# Redesigning an antibody against a thermonuclease

The surface this antibody covers is a patchwork of helices and loops on a thermonuclease from Roseibium sp. TrichSKD4. Small nonpolar side chains lie toward the middle, with polar and charged ones around them.

Target sequence: MYEYKAHVTSVYDADTITADIDLGFKAALKGVKLRLYSIDAPEMRGQEKEQGRISRDWLRERILGKDVFVRTYKDQTGKYGRWLAEIYPLDDQRQSYNAMLVAEGLAKPAFYT

Starting antibody Fv: VH: EVQLQESGPSLVKPSQTLSLTCSVTGDTSTIIYWSWIRKFPGNKLEYMGYISLSGSTEYHPSLKSRISITRDTSKNQHYLQLSSVTTEDTATYYCANGGFRYWGEGTLVTVSA VL: DIVLTQSPATLSVTPGDSVSLSCRASQSVRRYLHWYQQKSHESPRLLIKYASVLESGIPSRFSGSGSGTDFTLSINSVETEDFGMYFCQQLAGDPTTFGGGTKLEIK

Computed backbone of the complex, before any changes:
Amino acid sequence: MYEYKAHVTSVYDADTITADIDLGFKAALKGVKLRLYSIDAPEMRGQEKEQGRISRDWLRERILGKDVFVRTYKDQTGKYGRWLAEIYPLDDQRQSYNAMLVAEGLAKPAFYT
Amino acid sequence: EVQLQESGPSLVKPSQTLSLTCSVTGDTSTIIYWSWIRKFPGNKLEYMGYISLSGSTEYHPSLKSRISITRDTSKNQHYLQLSSVTTEDTATYYCANGGFRYWGEGTLVTVSA
Amino acid sequence: DIVLTQSPATLSVTPGDSVSLSCRASQSVRRYLHWYQQKSHESPRLLIKYASVLESGIPSRFSGSGSGTDFTLSINSVETEDFGMYFCQQLAGDPTTFGGGTKLEIK
């Protein structure tokens, strides 16, 4: 499990974002796709589109264009080659954005997926 | 701030359908699904199911054959129907948002001959 | 379903005492566990999110701890307004489930 500072460059939906990962020593990975670990947000297409936009906009308002703390989960990649991650406010590791989305009723737990 | 209020008959006879209304006021701009929960005598809480903005539902497996949750967006209301009730369905019924932060006051429904 | 077992069922205390309430899950819920207070004739009130995060507006005498299967709600120096029912809820499995509750009552 690894921990990084990252700069959020896009929020596609409430469980999929893109960020530039700071590796230290003036090294960075640009454009890394992150899947928010253990949660499932409403889809941005189809019947869930309105719900997806609400959840995405909530997350977008809080992280887009900002730095976050990223904890990768057991070096796993998601189904589509995305990094599996919990993301946090830089200054507060007590609750992840993953957990905030669940608490707000904007995503569901997804342990088994 | 969101406020929820349950309404409906307080007495229902066995084999009939229990029907309740949840009326919602306040700012619902970040709420994407609505839930029903009941509390039995003896303080056992049971999640019953939800309805989303798109009308999609998910129900507790033990209730699937008897439960229906519907909504009327123009009235900011959602509805619970539970068919073929028995005395074991006697409980206080709550509506809540999907994150379970906002709860109605609850309404006691007694199933009695 | 994930079963949550709360103990004790009833806890009788004098105001000023400090208490701990237990919630145990039948399988890991990691930290997706919330705590609620319900006073007589009131709706449930969210106290603690994500095992340990205090909900806004909740007094700091409330705290939560634990992860996995064993969780604790602590009340430091119980006040008269704290008497009532306390429930835990898991949001890790489908369906979400609640514990059977602990009644906190005046001695």
């Amino acid at each position: 499990m690894y921990e990084y500072k990252a700069h959020v460059t896009s929020v596609y939906d409430a469980d999929t974002i893109t960020a530039d990962i700071d590796l230290g020593f003036k090294a960075a990975l640009k454009g890394v796709k992150l899947r928010l670990y253990s949660i499932d947000a409403p889809e941005m297409r189809g019947q869930e589109k309105e719900q997806g936009r609400i959840s995405r906009d909530w997350l977008r308002e809080r992280i887009l264009g900002k730095d976050v703390f990223v904890r990768t989960y057991k070096d796993q990649t998601g189904k589509y080659g995305r990094w599996l991650a919990e993301i946090y406010p830089l200054d507060d590791q007590r609750q992840s954005y993953n957990a905030m989305l669940v608490a707000e009723g904007l995503a569901k737990p997804a342990f088994y997926t | 701030e969101v406020q929820l209020q349950e309404s409906g008959p307080s007495l229902v006879k066995p084999s009939q359908t229990l029907s309740l209304t949840c009326s919602v006021t306040g700012d619902t701009s970040t709420i994407i699904y609505w839930s029903w929960i009941r509390k039995f005598p003896g303080n056992k809480l049971e999640y019953m199911g939800y309805i989303s903005l798109s009308g999609s539902t998910e129900y507790h497996p033990s209730l699937k054959s008897r439960i229906s949750i519907t909504r009327d967006t123009s009235k900011n209301q959602h509805y619970l129907q539970l068919s073929s009730v028995t005395t074991e369905d006697t409980a206080t019924y709550y509506c809540a948002n999907g994150g379970f932060r906002y709860w109605g006051e609850g309404t006691l429904v007694t199933v009695s001959a | 379903d994930i079963v949550l077992t709360q103990s004790p069922a009833t806890l009788s205390v004098t105001p000023g005492d400090s208490v701990s309430l237990s919630c145990r899950a039948s399988q890991s819920v990691r930290r997706y566990l919330h705590w609620y207070q319900q006073k007589s004739h009131e709706s449930p009130r969210l106290l603690i999110k994500y095992a340990s995060v205090l909900e806004s507006g909740i007094p700091s005498r409330f705290s939560g701890s634990g992860s996995g299967t064993d969780f604790t709600l602590s009340i430091n120096s119980v006040e008269t307004e704290d008497f009532g029912m306390y429930f835990c809820q898991q949001l890790a499995g489908d369906p979400t489930t609640f514990g059977g509750g602990t009644k906190l009552e005046i001695k």

Residues are numbered sequentially along each chain. Antibody residues are marked heavy or light, and unmarked ones belong to the target. At the start, the heavy chain covers the region around Q51 and reaches E104 and K108, while the light chain lies across A99, V102 and A103, out to Q95 and F111.

The structures here are computed, as is every verdict on whether a swap helps, hurts or leaves binding alone; nothing is measured. Each candidate is built on the working design, the best so far, and compared with it.

## 1. Heavy S29->M

Heavy S29, in CDR-H1, only grazes I54. What happens with a longer, greasier side chain?

Result: The candidate is far less likely to bind, by the model, and is dropped. No reliable pose emerges, so contacts cannot explain the loss. Methionine may disturb the shape of the loop.

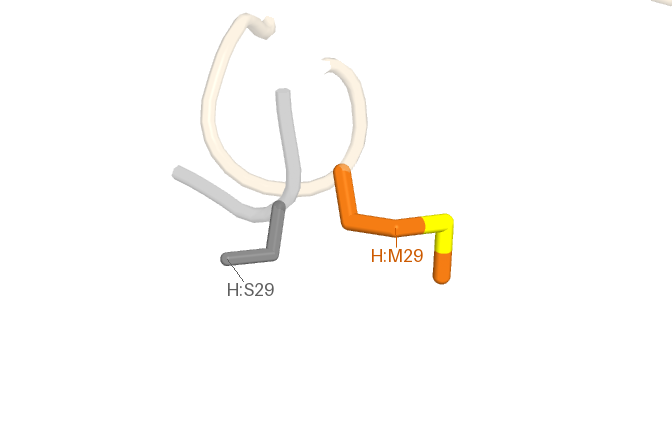
Heavy S29->M laid onto the earlier design's pose, with no target residue near enough to draw; close-ups show old side chains in gray, new ones in orange and target residues in blue. Each close-up shows one of several predicted models, with close polar atoms joined by dashes; a bond that most other predictions lack is treated as absent in the text.

## 2. Light V53->F

Light V53, in CDR-L2, rests against R94 and Q95. How does an aromatic ring fare there?

Result: Predicted affinity falls sharply, and valine stays. The model cannot place the antibody with confidence. Perhaps the ring is too bulky to sit beside this target loop.

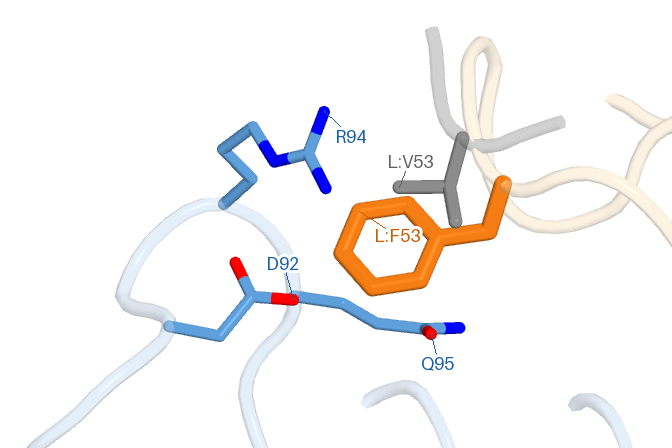
Light V53->F near target D92, R94 and Q95.

## 3. Heavy Y33->K

Heavy Y33, in CDR-H1, lies against K108. What does a lysine do in its place?

Result: This candidate is predicted to bind much worse and is set aside. Its pose is uncertain, but a plausible cause is repulsion between the new positive charge and K108.

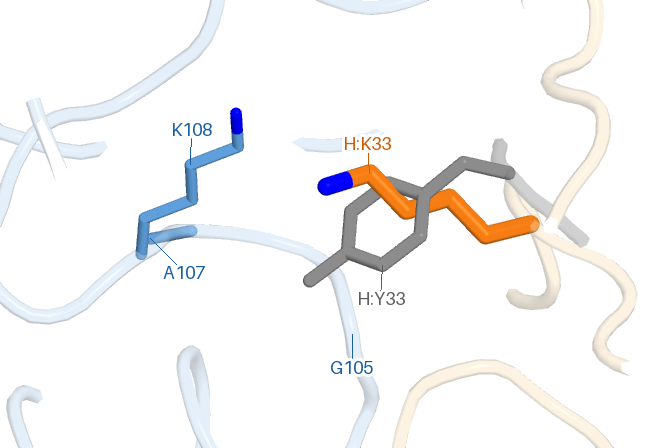
Heavy Y33->K near target G105, A107 and K108.

## 4. Light Y50->V

Light Y50, in CDR-L2, presses on Q95 and A99. What follows when its ring gives way to a small branched side chain?

Result: Predicted affinity rises, and the candidate becomes the working design. Light V50 sits against A103. Its framework neighbor, light K49, now touches A103 too and forms a salt bridge with E104. Light R30 loses its hydrogen bond to S38, and light V53 leaves R94. Alanines make a low, flat helix face, and removing the ring probably lets the light chain settle closer to it.

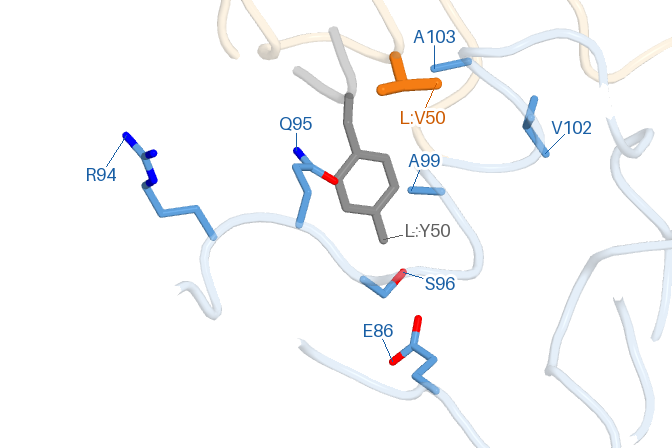
Light Y50->V near target Q95, A99, V102 and A103.

## 5. Heavy G99->I

Heavy G99, in CDR-H3, skims A103, E104 and G105. Is there room for a side chain?

Result: The model expects a far weaker binder and finds no trustworthy pose, so glycine stays. Isoleucine may collide with the end of the target helix, or the antibody loop may need a backbone shape that favors glycine.

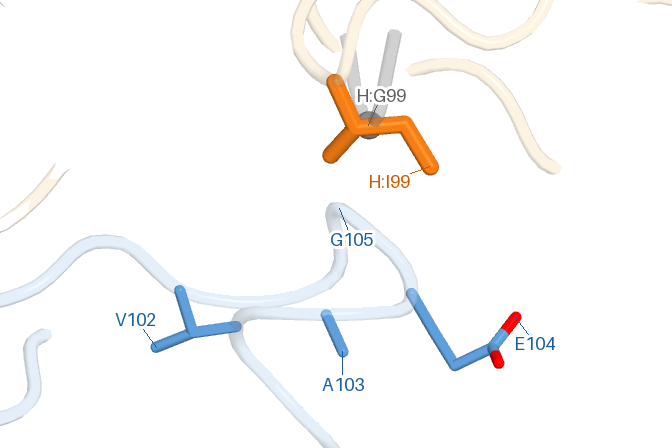
Heavy G99->I near target V102, A103, E104 and G105.

## 6. Light Y32->F and light A92->V

Light Y32, in CDR-L1, hydrogen-bonds to S38 and touches V102 and P109. Light A92, in CDR-L3, touches F111. What if both become more hydrophobic?

Result: The pair is predicted to bind better, and both swaps enter the working design. Light F32 gives up the hydrogen bond but adds A99 to its packing, while light V92 reaches P109 as well as F111. Light R31 gains a salt bridge with E86 and contact with A99, and heavy I32 loses P42. Fuller coverage of a nonpolar patch is a likely reason, though neither swap can be credited alone.

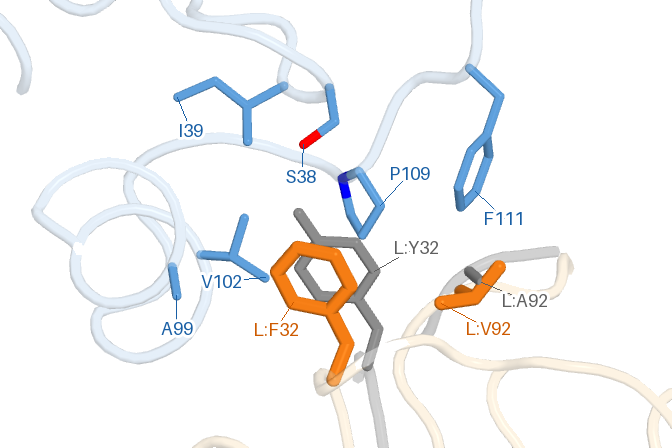
Light Y32->F and light A92->V near target S38, A99, V102, P109 and F111.

## 7. Light V29->I

Light V29, in CDR-L1, has no lasting contact with the target. Does an extra carbon matter?

Result: Predicted affinity holds about level, and valine is kept. Isoleucine makes no steady contact either, so this conservative swap seems to leave the interface alone.

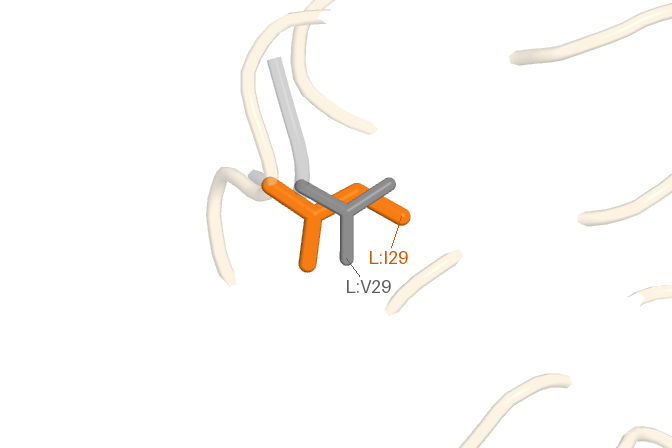
Light V29->I, with no target residue near enough to draw.

## 8. Heavy Y50->T

Heavy Y50, in CDR-H2, lies against K108 and hydrogen-bonds to it. What does a much shorter side chain do?

Result: The candidate is about as likely to bind, by the model, and the working design stands. Threonine has no consistent contact with the target, suggesting that the tyrosine's hold on K108 contributes little.

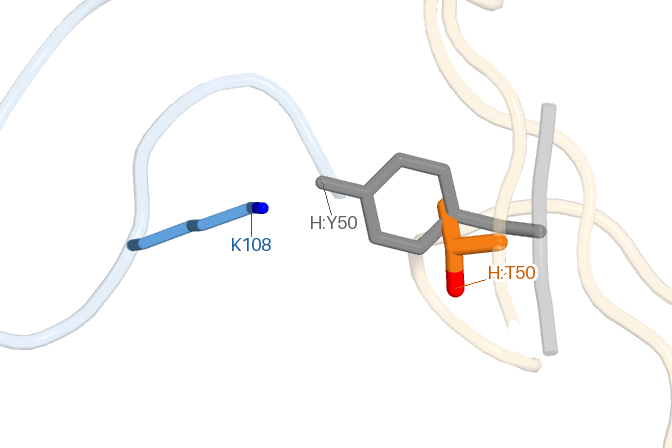
Heavy Y50->T near target K108.

## 9. Light R30->D

Light R30, in CDR-L1, leans on F111. What comes of shortening it and reversing its charge?

Result: This is expected to be a stronger binder, and it becomes the working design. Light D30 still touches F111, and light F32 extends its packing to S38 and F111. Aspartate makes no new salt bridge, so the benefit may be indirect, with the shorter side chain letting the nearby ring settle in.

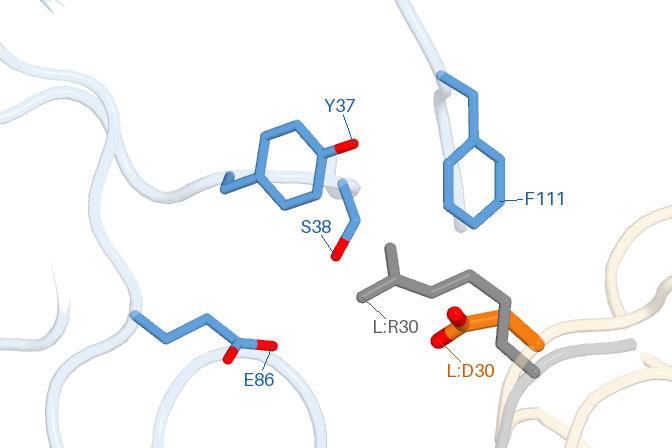
Light R30->D near target Y37, S38, E86 and F111.

## 10. Heavy R101->H

Heavy R101, in CDR-H3, forms a salt bridge with E104. How does histidine compare?

Result: Predicted binding is essentially unchanged, so arginine remains. Heavy H101 rests on E104 and hydrogen-bonds to the backbone of A103. These contacts may make up for the missing salt bridge.

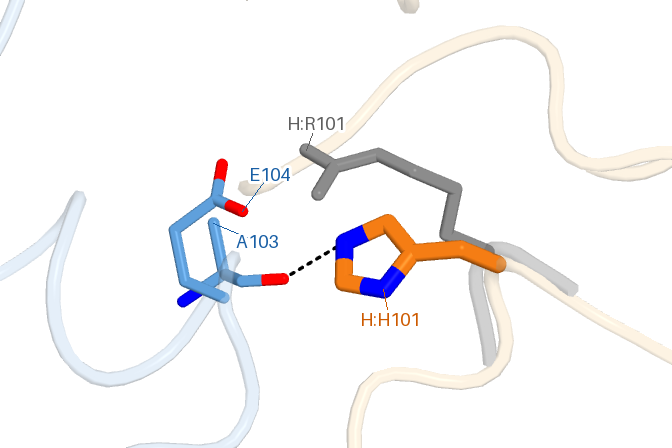
Heavy R101->H near target A103 and E104.

## 11. Light F32->W

Light F32 nestles among S38, A99, V102, P109 and F111. How does this site take a larger ring?

Result: Predicted affinity falls, and the swap is discarded. Tryptophan keeps A99, V102 and P109 and reaches I39, but loses S38 and F111. Light D30 also comes off F111, light V50 off A99 and light V53 off M100. New hydrogen bonds, from heavy Y50 to K108 and light R31 to S38, apparently fail to compensate. The larger ring probably pushes its neighbors away from the target.

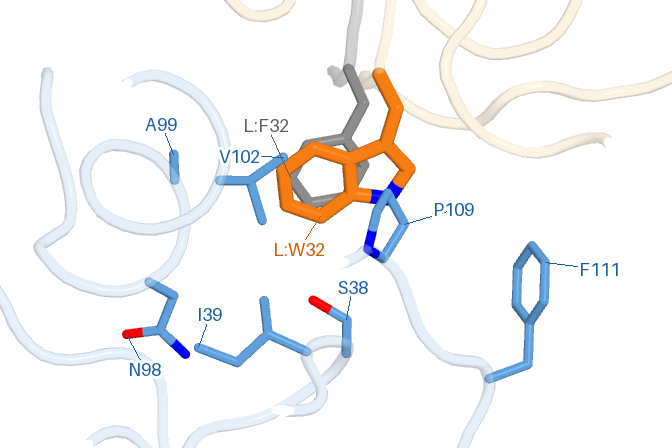
Light F32->W near target S38, I39, A99, V102, P109 and F111.

## 12. Light S52->T

Light S52, in CDR-L2, hydrogen-bonds to Q95. Does an added methyl group change anything?

Result: The model expects an equally good binder, and serine stays. Threonine makes the same hydrogen bond, and its methyl finds no new partner.

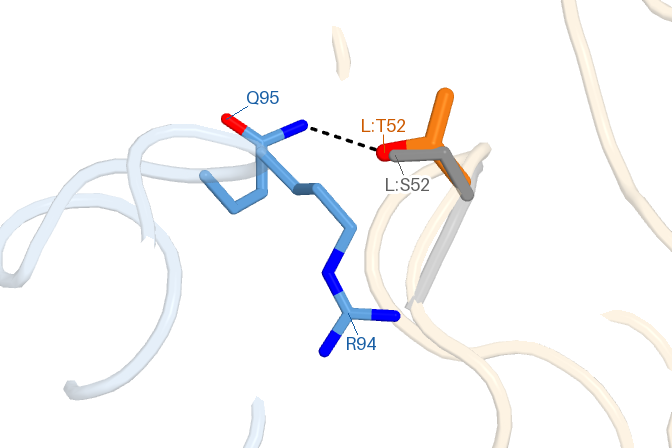
Light S52->T near target R94 and Q95.

## 13. Light F32->S

The ring of light F32 spans the patch from A99 and V102 to P109 and F111. What happens with a small polar residue there?

Result: The candidate is predicted to bind far worse, and phenylalanine remains. Serine makes no steady contact. Light D30 loses F111, light R31 loses A99 and light V53 loses M100, although heavy Y50 gains a hydrogen bond to K108. Together with the tryptophan candidate, this suggests a site that needs filling but has limited room.

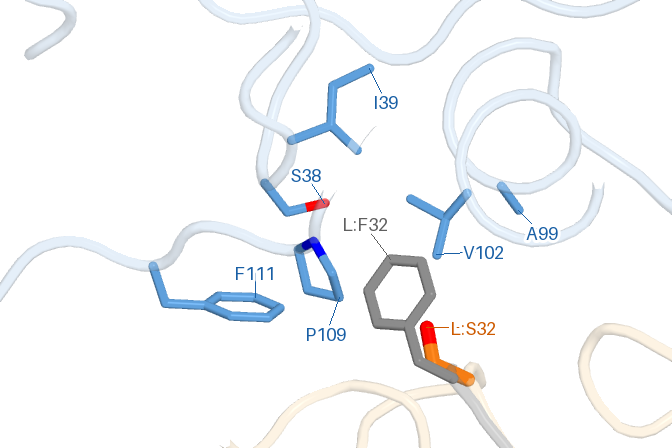
Light F32->S near target S38, A99, V102, P109 and F111.

## 14. Heavy Y33->E and heavy G98->W

Heavy Y33 sits against K108, and heavy G98, in CDR-H3, just brushes G105. What do an acid and a large ring do together?

Result: Predicted affinity scarcely moves, and neither swap is kept. Heavy E33 forms a salt bridge with K108, and heavy W98 lies against the same lysine. They may simply replace what tyrosine provided, but their separate effects are unknown. The tolerance of glutamate here fits the idea that lysine at this position suffers from its charge.

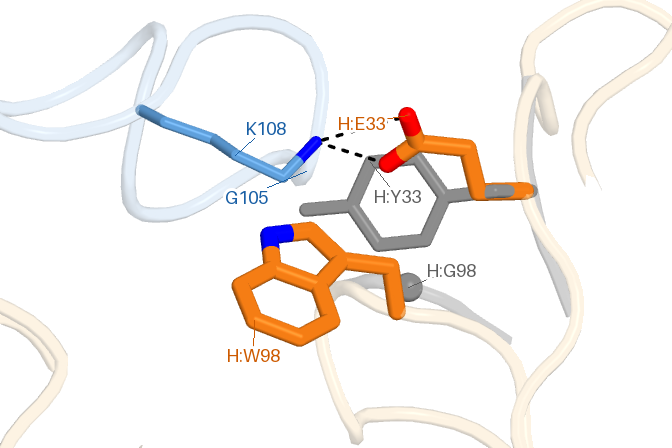
Heavy Y33->E and heavy G98->W near target G105 and K108.

## 15. Heavy L53->V and heavy S56->Q

In CDR-H2, heavy L53 touches E50 and Q51, while heavy S56 only just reaches Q47. What if one shrinks and the other grows?

Result: The pair is predicted to bind about as well, leaving the working design as it is. Heavy V53 keeps the same partners, and heavy Q56 lies against Q47 and hydrogen-bonds to both Q47 and Q51. Heavy S52 adds packing on Q51, heavy S54 bonds to the Q47 backbone, and heavy Y50 trades packing on K108 for a hydrogen bond. Such polar contacts may gain little over the bonds to water they replace.

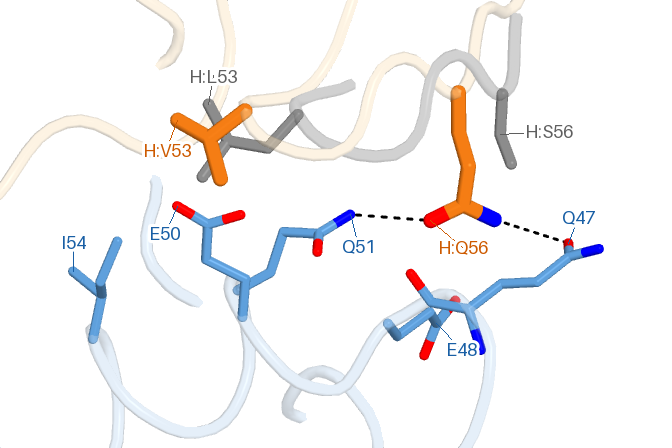
Heavy L53->V and heavy S56->Q near target Q47, E50 and Q51.

## 16. Heavy S54->N

Heavy S54, in CDR-H2, touches Q47 and hydrogen-bonds to Q51. How does an amide compare with its hydroxyl?

Result: By the model, the likelihood of binding stays much the same, and serine is retained. Asparagine touches both glutamines and bonds to the Q47 backbone instead of Q51, apparently an even trade.

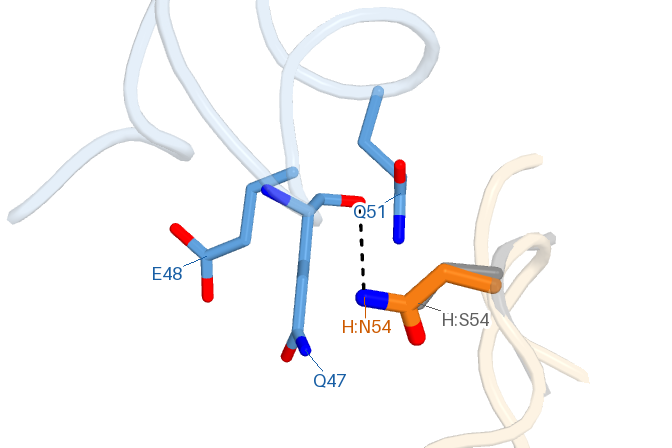
Heavy S54->N near target Q47, E48 and Q51.

## What this target wants

The best design is candidate 9, which carries light Y50->V, Y32->F, A92->V and R30->D with the heavy chain unchanged. It is predicted to bind far better than the starting antibody, and its modelled interface is a confident one.

Final sequence: VH: EVQLQESGPSLVKPSQTLSLTCSVTGDTSTIIYWSWIRKFPGNKLEYMGYISLSGSTEYHPSLKSRISITRDTSKNQHYLQLSSVTTEDTATYYCANGGFRYWGEGTLVTVSA VL: DIVLTQSPATLSVTPGDSVSLSCRASQSVDRFLHWYQQKSHESPRLLIKVASVLESGIPSRFSGSGSGTDFTLSINSVETEDFGMYFCQQLVGDPTTFGGGTKLEIK

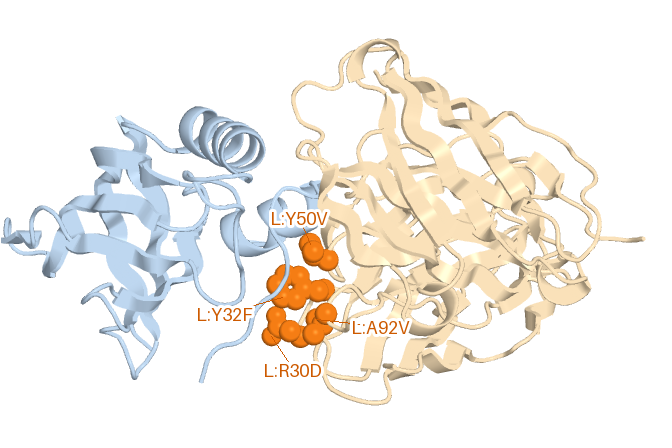
The whole final complex, with the target pale blue, the antibody pale orange and side chains that differ from the start as orange spheres.

The predictions favor a close, nonpolar fit over A99, V102, A103, P109 and F111. Light 32 anchors that patch and does best with a phenylalanine-sized ring, accompanied by valine at light 92. Valine beats tyrosine at light 50, over the alanines, and aspartate beats arginine at light 30, beside F111.

Polar contacts surround this core: light R31 pairs with E86, light K49 and heavy R101 with E104, and light S52 with Q95. On the heavy side, I32 covers Q51, I54, G105 and L106, Y33 meets K108, and CDR-H2 lines Q47, E50 and Q51. CDR-H2 tolerates several substitutions, but its extra hydrogen bonds bring no predicted gain.

The predictions argue against tryptophan or serine at light 32, a positive charge at heavy 33 facing K108, and added bulk at heavy 29, heavy 99 or light 53.